# Side-chain swaps in a minibinder against a DUF5615 protein

The target is a bacterial DUF5615 domain-containing protein.

Target sequence: MRFKLDENIDPRAKAILEREGYEAITVQEQGLGGAPDAKIARVIRQEGYCFITLDLDFADVLAFPPHLCSGIIVLRHPKPTIRGLLRLVEQLARILRVEDPSGKLWVVEPGRLRIRGPIEPSDEE

Starting binder sequence: QFVYKYLLNGNAFTIRELERLYRDLRRGERSENGVTLREVREALEDFRRYRRYKAREDRRFDERLERRRRRRRRRRQ

The two are predicted to dock like this:
Amino acid sequence: MRFKLDENIDPRAKAILEREGYEAITVQEQGLGGAPDAKIARVIRQEGYCFITLDLDFADVLAFPPHLCSGIIVLRHPKPTIRGLLRLVEQLARILRVEDPSGKLWVVEPGRLRIRGPIEPSDEE
Amino acid sequence: QFVYKYLLNGNAFTIRELERLYRDLRRGERSENGVTLREVREALEDFRRYRRYKAREDRRFDERLERRRRRRRRRRQ
């Protein structure tokens, strides 16, 4: 599983994922720092990344369908400190051993995992 | 709709799995995952507090996304 980390995620989060055997690259390492969300989404889709972000905008499954990539993971911590975020990434690394984010939206919080599939179009006829 | 899972001792459990485990542990059975009765009870109690807020939390989440969609539609017009 290959992960792309949003630009606001502390670089130590990359090291945690790599220590657990996952491939991880940051948006900055690919020269995509400051890129519009649509360009980041295109790269994620084309390269088959699972995207890890703090930005709820990527939880819009109509705008960013998780089934078109290897999934989208939104990290939510009630106390957004560097230490709290890194503990949440350690939790995520453990979850990934028993759960597959492919095609799904994950919202990861301390001690909880919320899983949402794509929003079905409501074609109320 | 979100599916909720609780993370106990390196594993992820659905609410139904926790309810089953709670019953088994109350009968004195052992869990395969080393999860204690207290941990399971606390997770179930946390979910019960969330039950009536679940639709509210999902709604606030969707309202945030709807505001973003409206901004995109205005740009296309």
């Amino acid at each position: 599983m290959r992960f792309k980390l949003d630009e606001n995620i502390d670089p130590r989060a990359k090291a945690i994922l790599e220590r657990e055997g996952y491939e991880a690259i940051t948006v900055q390492e690919q020269g995509l720092g400051g890129a519009p969300d649509a360009k980041i989404a295109r790269v994620i889709r084309q390269e088959g990344y699972c995207f890890i972000t703090l930005d709820l905008d990527f939880a819009d499954v109509l705008a960013f369908p998780p089934h078109l990539c290897s999934g989208i993971i939104v990290l939510r911590h009630p106390k957004p400190t560097i230490r709290g975020l890194l503990r949440l990434v350690e939790q995520l690394a453990r979850i990934l051993r028993v759960e597959d984010p492919s095609g799904k939206l994950w919202v990861v919080e301390p001690g909880r995992l919320r899983i949402r599939g794509p929003i079905e179009p409501s074609d109320e006829e | 709709q979100f599916v909720y899972k609780y993370l106990l001792n390196g594993n992820a459990f659905t609410i139904r799995e926790l309810e089953r485990l709670y019953r088994d542990l109350r009968r004195g059975e052992r869990s395969e995952n080393g999860v204690t009765l207290r941990e399971v009870r606390e997770a179930l109690e946390d979910f019960r507090r969330y039950r009536r807020y679940k639709a509210r939390e999902d709604r606030r989440f969707d309202e945030r996304l709807e505001r973003r969609r409206r901004r995109r539609r205005r740009r296309r017009q």

All structures and binding outcomes described here come from computed models of the interface, not from measurements.

Step 1. The swaps R69K and R72K, in the binder's second helix, leave predicted affinity about where it starts. Both arginines form salt bridges with target D60, and R69 also touches target L62, whereas neither lysine keeps a steady contact. Binder D58 gains a salt bridge with target R114, which may offset the loss. The starting design is retained.

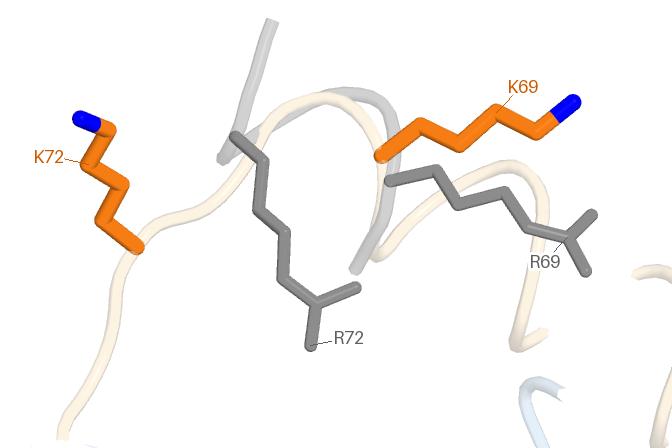
R69K and R72K, with the old binder laid onto the new pose, old side chains gray and new ones orange; target residues, blue in close-ups, are too distant to be drawn here. These views use one predicted model apiece and draw its polar contacts as dashes; the description keeps to bonds found in a majority of the models.

Step 2. With Y50F and R69Y in the same helix, the modelled interaction is essentially unchanged. Binder position 50 only grazes target R112, with or without its hydroxyl. Y69 still meets target L62 but gives up the salt bridge to D60, suggesting that this charge pair is dispensable. Neither swap is kept.

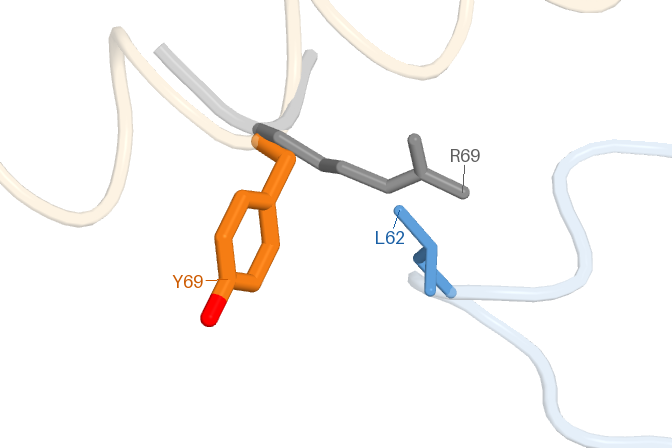
R69Y beside target L62, with the old binder laid onto the new pose.

Step 3. R69E makes no appreciable difference to predicted affinity. The glutamate remains against target L62 but cannot pair with D60, while binder Y50 and D58 pick up polar contacts with target R114. Since even a charge reversal is tolerated, position 69 appears to contribute little. The starting sequence remains the best design so far.

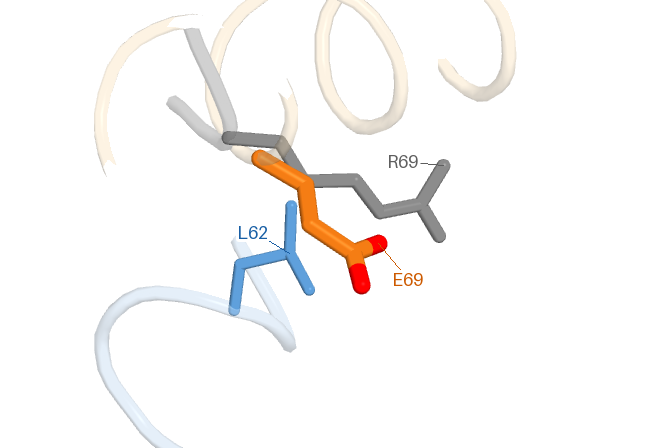
R69E beside target L62, with the old binder superimposed on the new pose.

Step 4. A binder carrying V3G and R64W is predicted to bind more weakly. V3, in the first strand, originally shares a backbone hydrogen bond with target I115, and R64, in the second helix, lies against target L56 near the like-charged target R76. The variant cannot be placed reliably on the target, so its contacts are unknown. Glycine may loosen the strand, or tryptophan may crowd the helix interface. Both swaps are dropped.

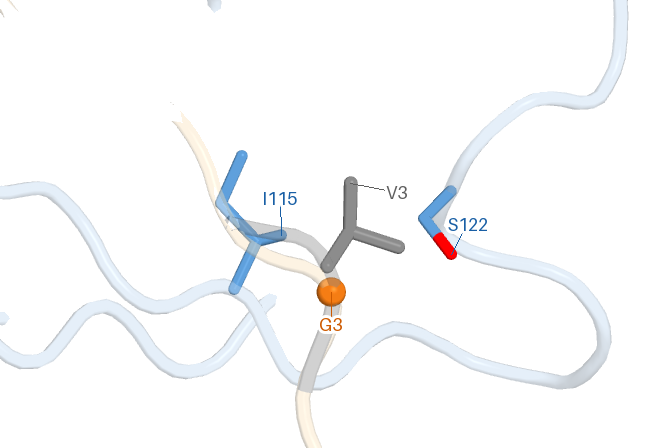
V3G with target I115 and S122.

Step 5. L65I, in the second helix, raises predicted affinity. Leucine touches target A59 and D60, and isoleucine keeps both while also reaching L56. In the first strand, binder V3 gains contact with target I119, and binder K5 forms a salt bridge with target D123. The benefit may reflect a small adjustment of the overall fit more than a specific need for isoleucine. This variant becomes the best design so far.

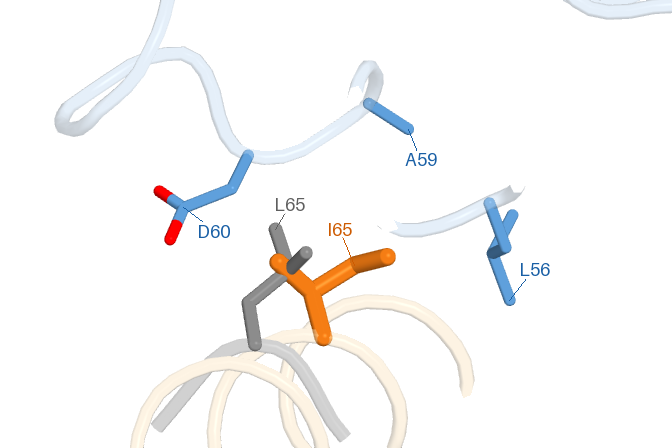
L65I with target L56, A59 and D60.

Step 6. Predicted affinity falls with L7F, in the first strand. Leucine sits among target Q91, I95, G111, R112 and L113. Phenylalanine preserves the backbone hydrogen bond to G111, but its packing is confined to R94 and I95. The ring seems to lean toward the target helix at the expense of the neighbouring strand, possibly leaving L113 less well covered. The swap is not kept at this step.

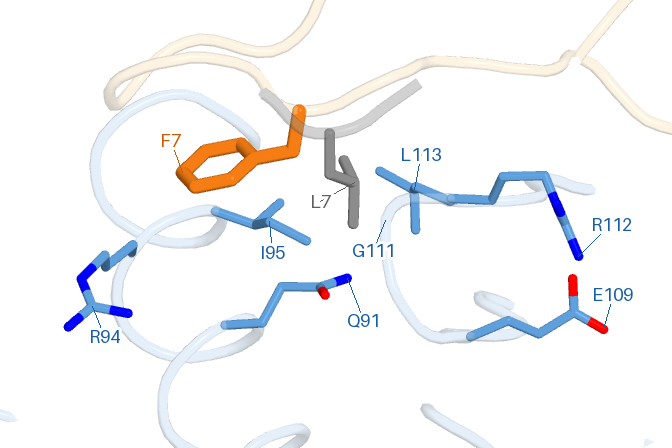
L7F among target Q91, R94, I95, E109, G111, R112 and L113.

Step 7. When L7F is combined with A12L, the modelled interaction gets stronger than in the best design so far. In the binder's second strand, A12 touches only target E99, whereas L12 also reaches I95, V98 and L113. Binder F7 now rests against target Q91, R94, I95 and G111. Because L7F alone is predicted to hurt, the comparison credits A12L, at least alongside F7. The longer side chain plausibly covers the hydrophobic surface between the target's helix and strand, including the L113 that F7 leaves. Both swaps are carried forward.

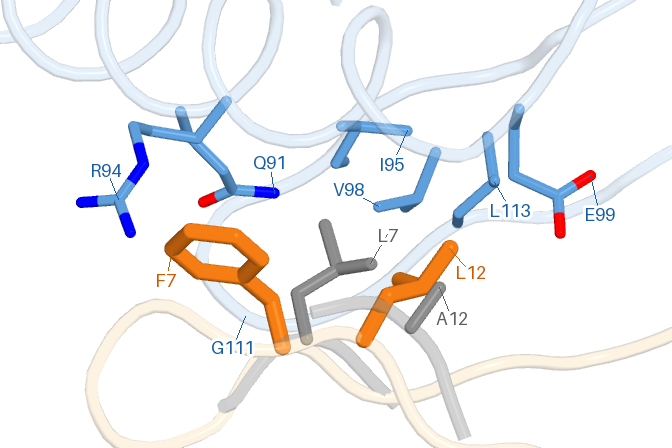
L7F and A12L with target Q91, R94, I95, V98, E99, G111 and L113.

Step 8. F7W is expected neither to help nor to hurt. Tryptophan meets the same target residues as phenylalanine, namely Q91, R94, I95 and G111, and retains the backbone hydrogen bond. The site apparently has room for the larger ring but offers it no new partner. F7 stays.

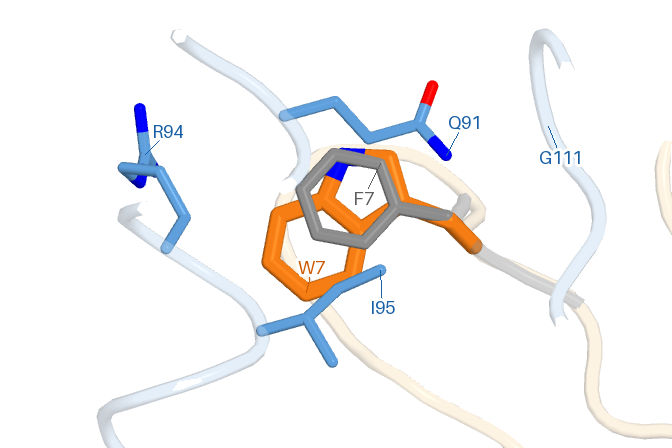
F7W with target Q91, R94, I95 and G111.

Step 9. Predicted affinity is far lower with K5W and L12K. Binder K5 had formed salt bridges with target E99 and D123 and a backbone hydrogen bond with L113, while L12 had covered the patch around target I95 and V98. No dependable binding arrangement emerges for the variant. Removing the charge pairs and putting a charge on a hydrophobic patch could each be costly, and their effects cannot be separated. Both swaps are discarded.

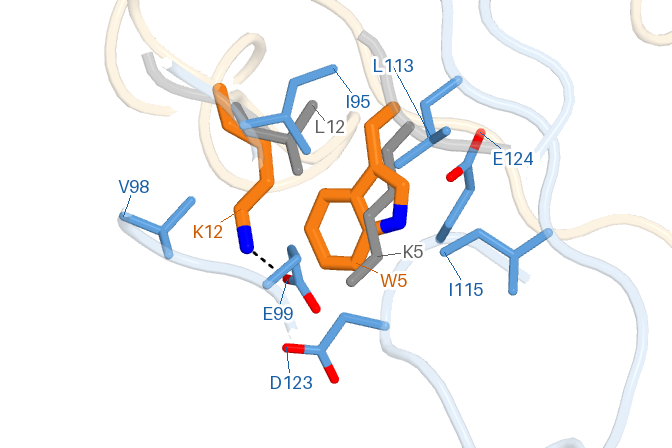
K5W and L12K with target I95, V98, E99, L113, I115, D123 and E124.

Step 10. D62W, in the second helix, leaves the modelled interaction about as strong as before. The aspartate's salt bridge with target R116 gives way to packing between tryptophan and the same arginine. Aromatic rings often lie favorably against arginine, so one kind of contact may substitute for the other. D62 is retained.

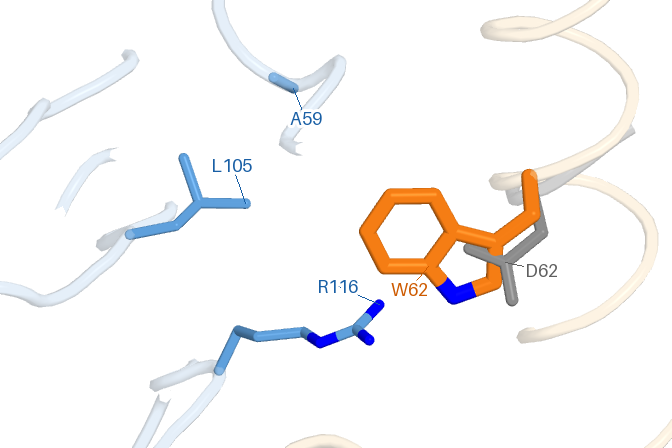
D62W with target A59, L105 and R116.

Step 11. With Y4E and F7T in the first strand, the binder is predicted to bind much more weakly. Before the swaps, Y4 lies against target R112 and R114, and F7 against target Q91, R94, I95 and G111. Afterward, the binder's position is too uncertain to assign contacts. Although glutamate might seem suited to the arginines, the pair removes aromatic surface from the strand, a likely cause that cannot be pinned on either swap. Neither is kept.

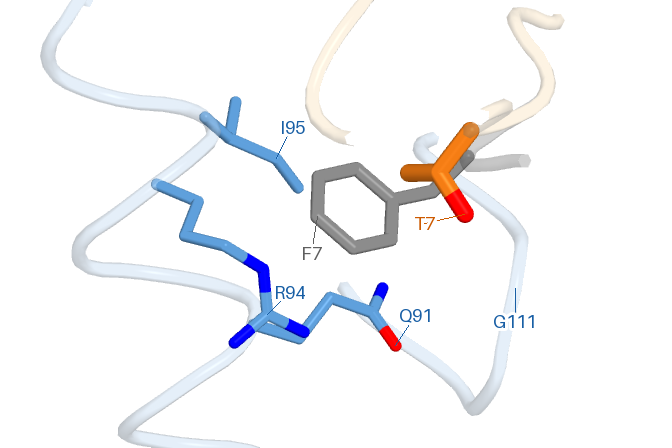
F7T with target Q91, R94, I95 and G111.

Step 12. Predicted affinity holds steady with I65N. Isoleucine touches target L56, A59 and D60, while the polar asparagine keeps only D60. Elsewhere, binder R72 loses its salt bridge with D60, and binder Y50 moves its hydrogen bond from target R112 to E109. The contacts do not explain why these losses cost so little, but hydrophobic packing at position 65 appears optional in this design. I65 stays.

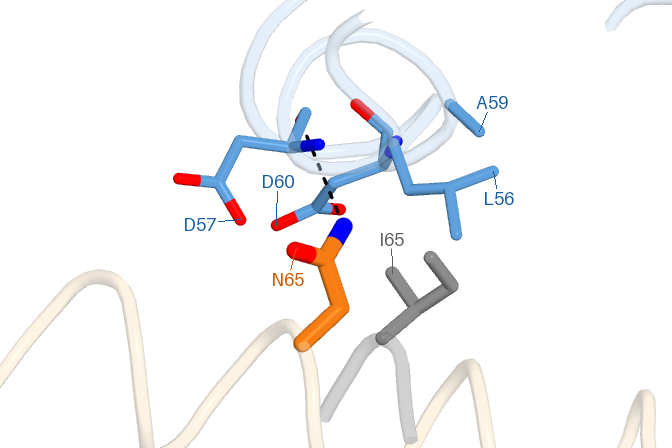
I65N with target L56, D57, A59 and D60.

Step 13. V3I together with the reversion I65L produces no clear change in predicted affinity. Binder I3 keeps the backbone hydrogen bond with target I115 but loses valine's contact with D123. L65 touches target L62 in place of L56, A59 and D60. Unless the swaps offset each other, the advantage of isoleucine in step 5 seems to depend on the surrounding sequence. The best design so far is unchanged.

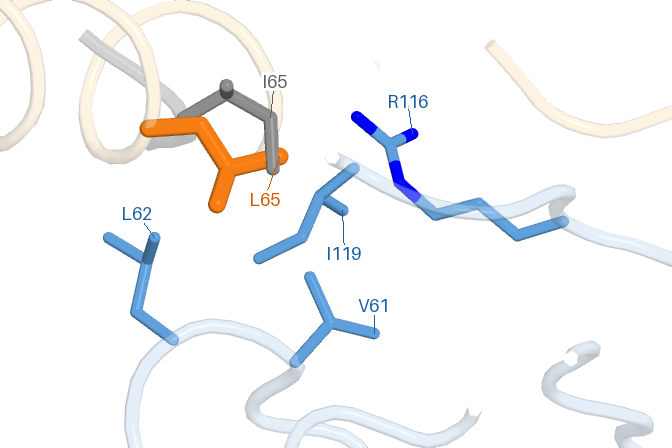
I65L with target V61, L62, R116 and I119, the old binder laid onto the new pose.

Step 14. R52D and K54M, both in the second helix, make predicted affinity rise sharply. Binder K54 had placed a positive charge close to target R114, whereas the neutral M54 lies against both R112 and R114. Position 52 has no lasting target contact before or after. The binder also shifts: its Y53 gains a hydrogen bond to target R76, and its E57 pairs with that arginine and touches target L56, while a few contacts near the binder's N-terminus lapse. Replacing charge repulsion with packing is a plausible explanation, although R52D also makes the helix less positive and neither swap is tested alone. Both are carried forward.

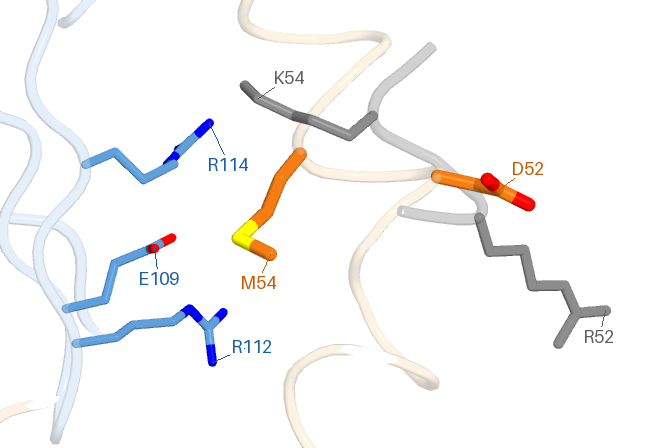
R52D and K54M with target E109, R112 and R114, the old binder superimposed on the new pose.

Step 15. V3I on its own has little effect on the modelled interaction. Valine and isoleucine make the same backbone hydrogen bond with target I115. Both are branched residues that suit a strand, and the added methyl group finds no partner, consistent with a position that works mainly through its backbone. V3 is retained.

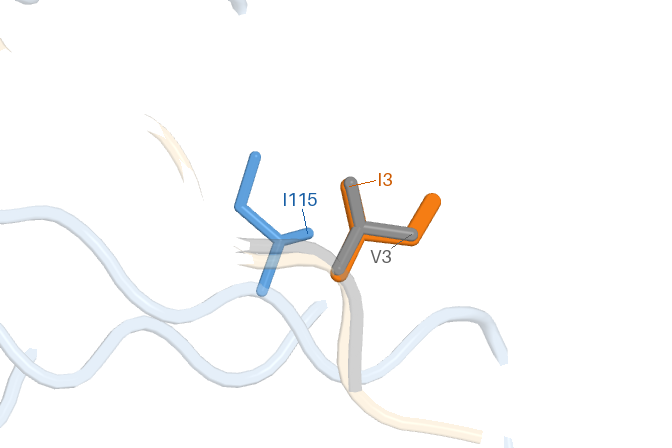
V3I with target I115.

Step 16. Y50N and I65F give about the same predicted affinity as the best design so far. Binder N50 settles against target R112, which tyrosine only brushes. In the shifted pose, I65 touches target D60, A63 and F64, and phenylalanine trades the D60 contact for P66. Binder Y53 switches its hydrogen bond from target R76 to E109. These exchanges appear to balance, and neither swap is kept.

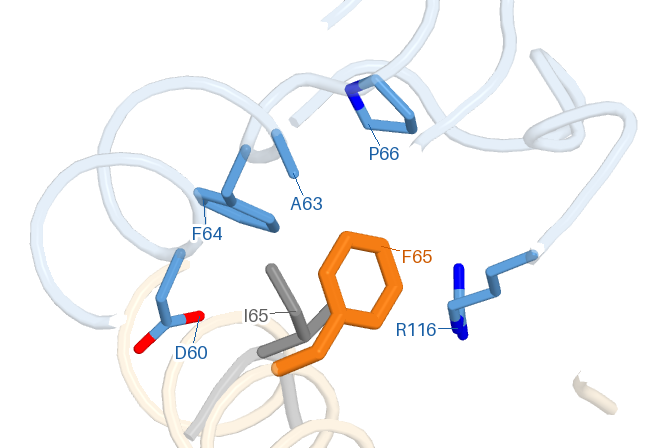
I65F with target D60, A63, F64, P66 and R116.

The best design overall is the one from step 14. It carries L7F, A12L, R52D, K54M and L65I and is predicted to bind far more tightly than the starting binder.

Final binder sequence: QFVYKYFLNGNLFTIRELERLYRDLRRGERSENGVTLREVREALEDFRRYRDYMAREDRRFDERIERRRRRRRRRRQ

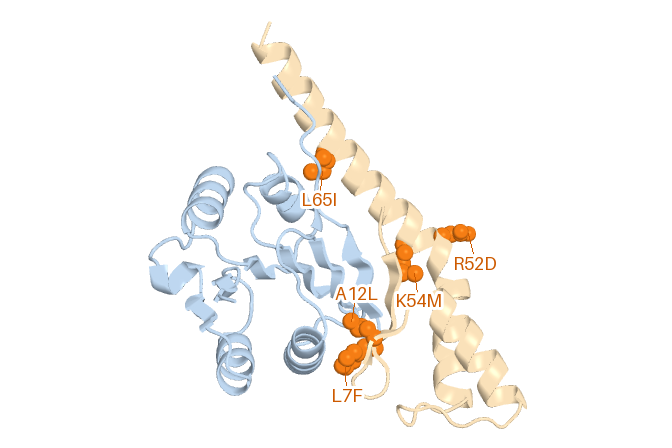
The whole final complex, with the target pale blue, the binder pale orange and side chains that differ from the start shown as orange spheres.

The predictions favor a binder whose first strand pairs with the target's, through backbone hydrogen bonds from binder positions 3, 5 and 7 to target I115, L113 and G111. Around these bonds, the favored binder has F2 and Y4 against target R114, valine or isoleucine at position 3, and K5 paired with target E99. An aromatic residue at position 7 suits the surface near target I95 when leucine at position 12 covers the adjoining patch of I95, V98 and L113.

Along the second helix, the predictions favor less positive charge facing the target's arginines, with neutral M54 introduced together with the non-contacting D52. In the final model, binder D46, E57, D58 and D62 form salt bridges across target R76, R112, R114 and R116, and binder F61 covers target L56, A59 and L105. Binder positions 50, 62, 65 and 69 tolerate quite different side chains.

The models argue against a large ring at binder position 7 with only alanine at 12. On the less direct evidence of paired swaps, they also disfavor glycine at 3 with tryptophan at 64, tryptophan at 5 with lysine at 12, and polar replacements for the rings at 4 and 7. Every variant with lower predicted affinity alters the binder's first strand, which makes it the region to change most cautiously.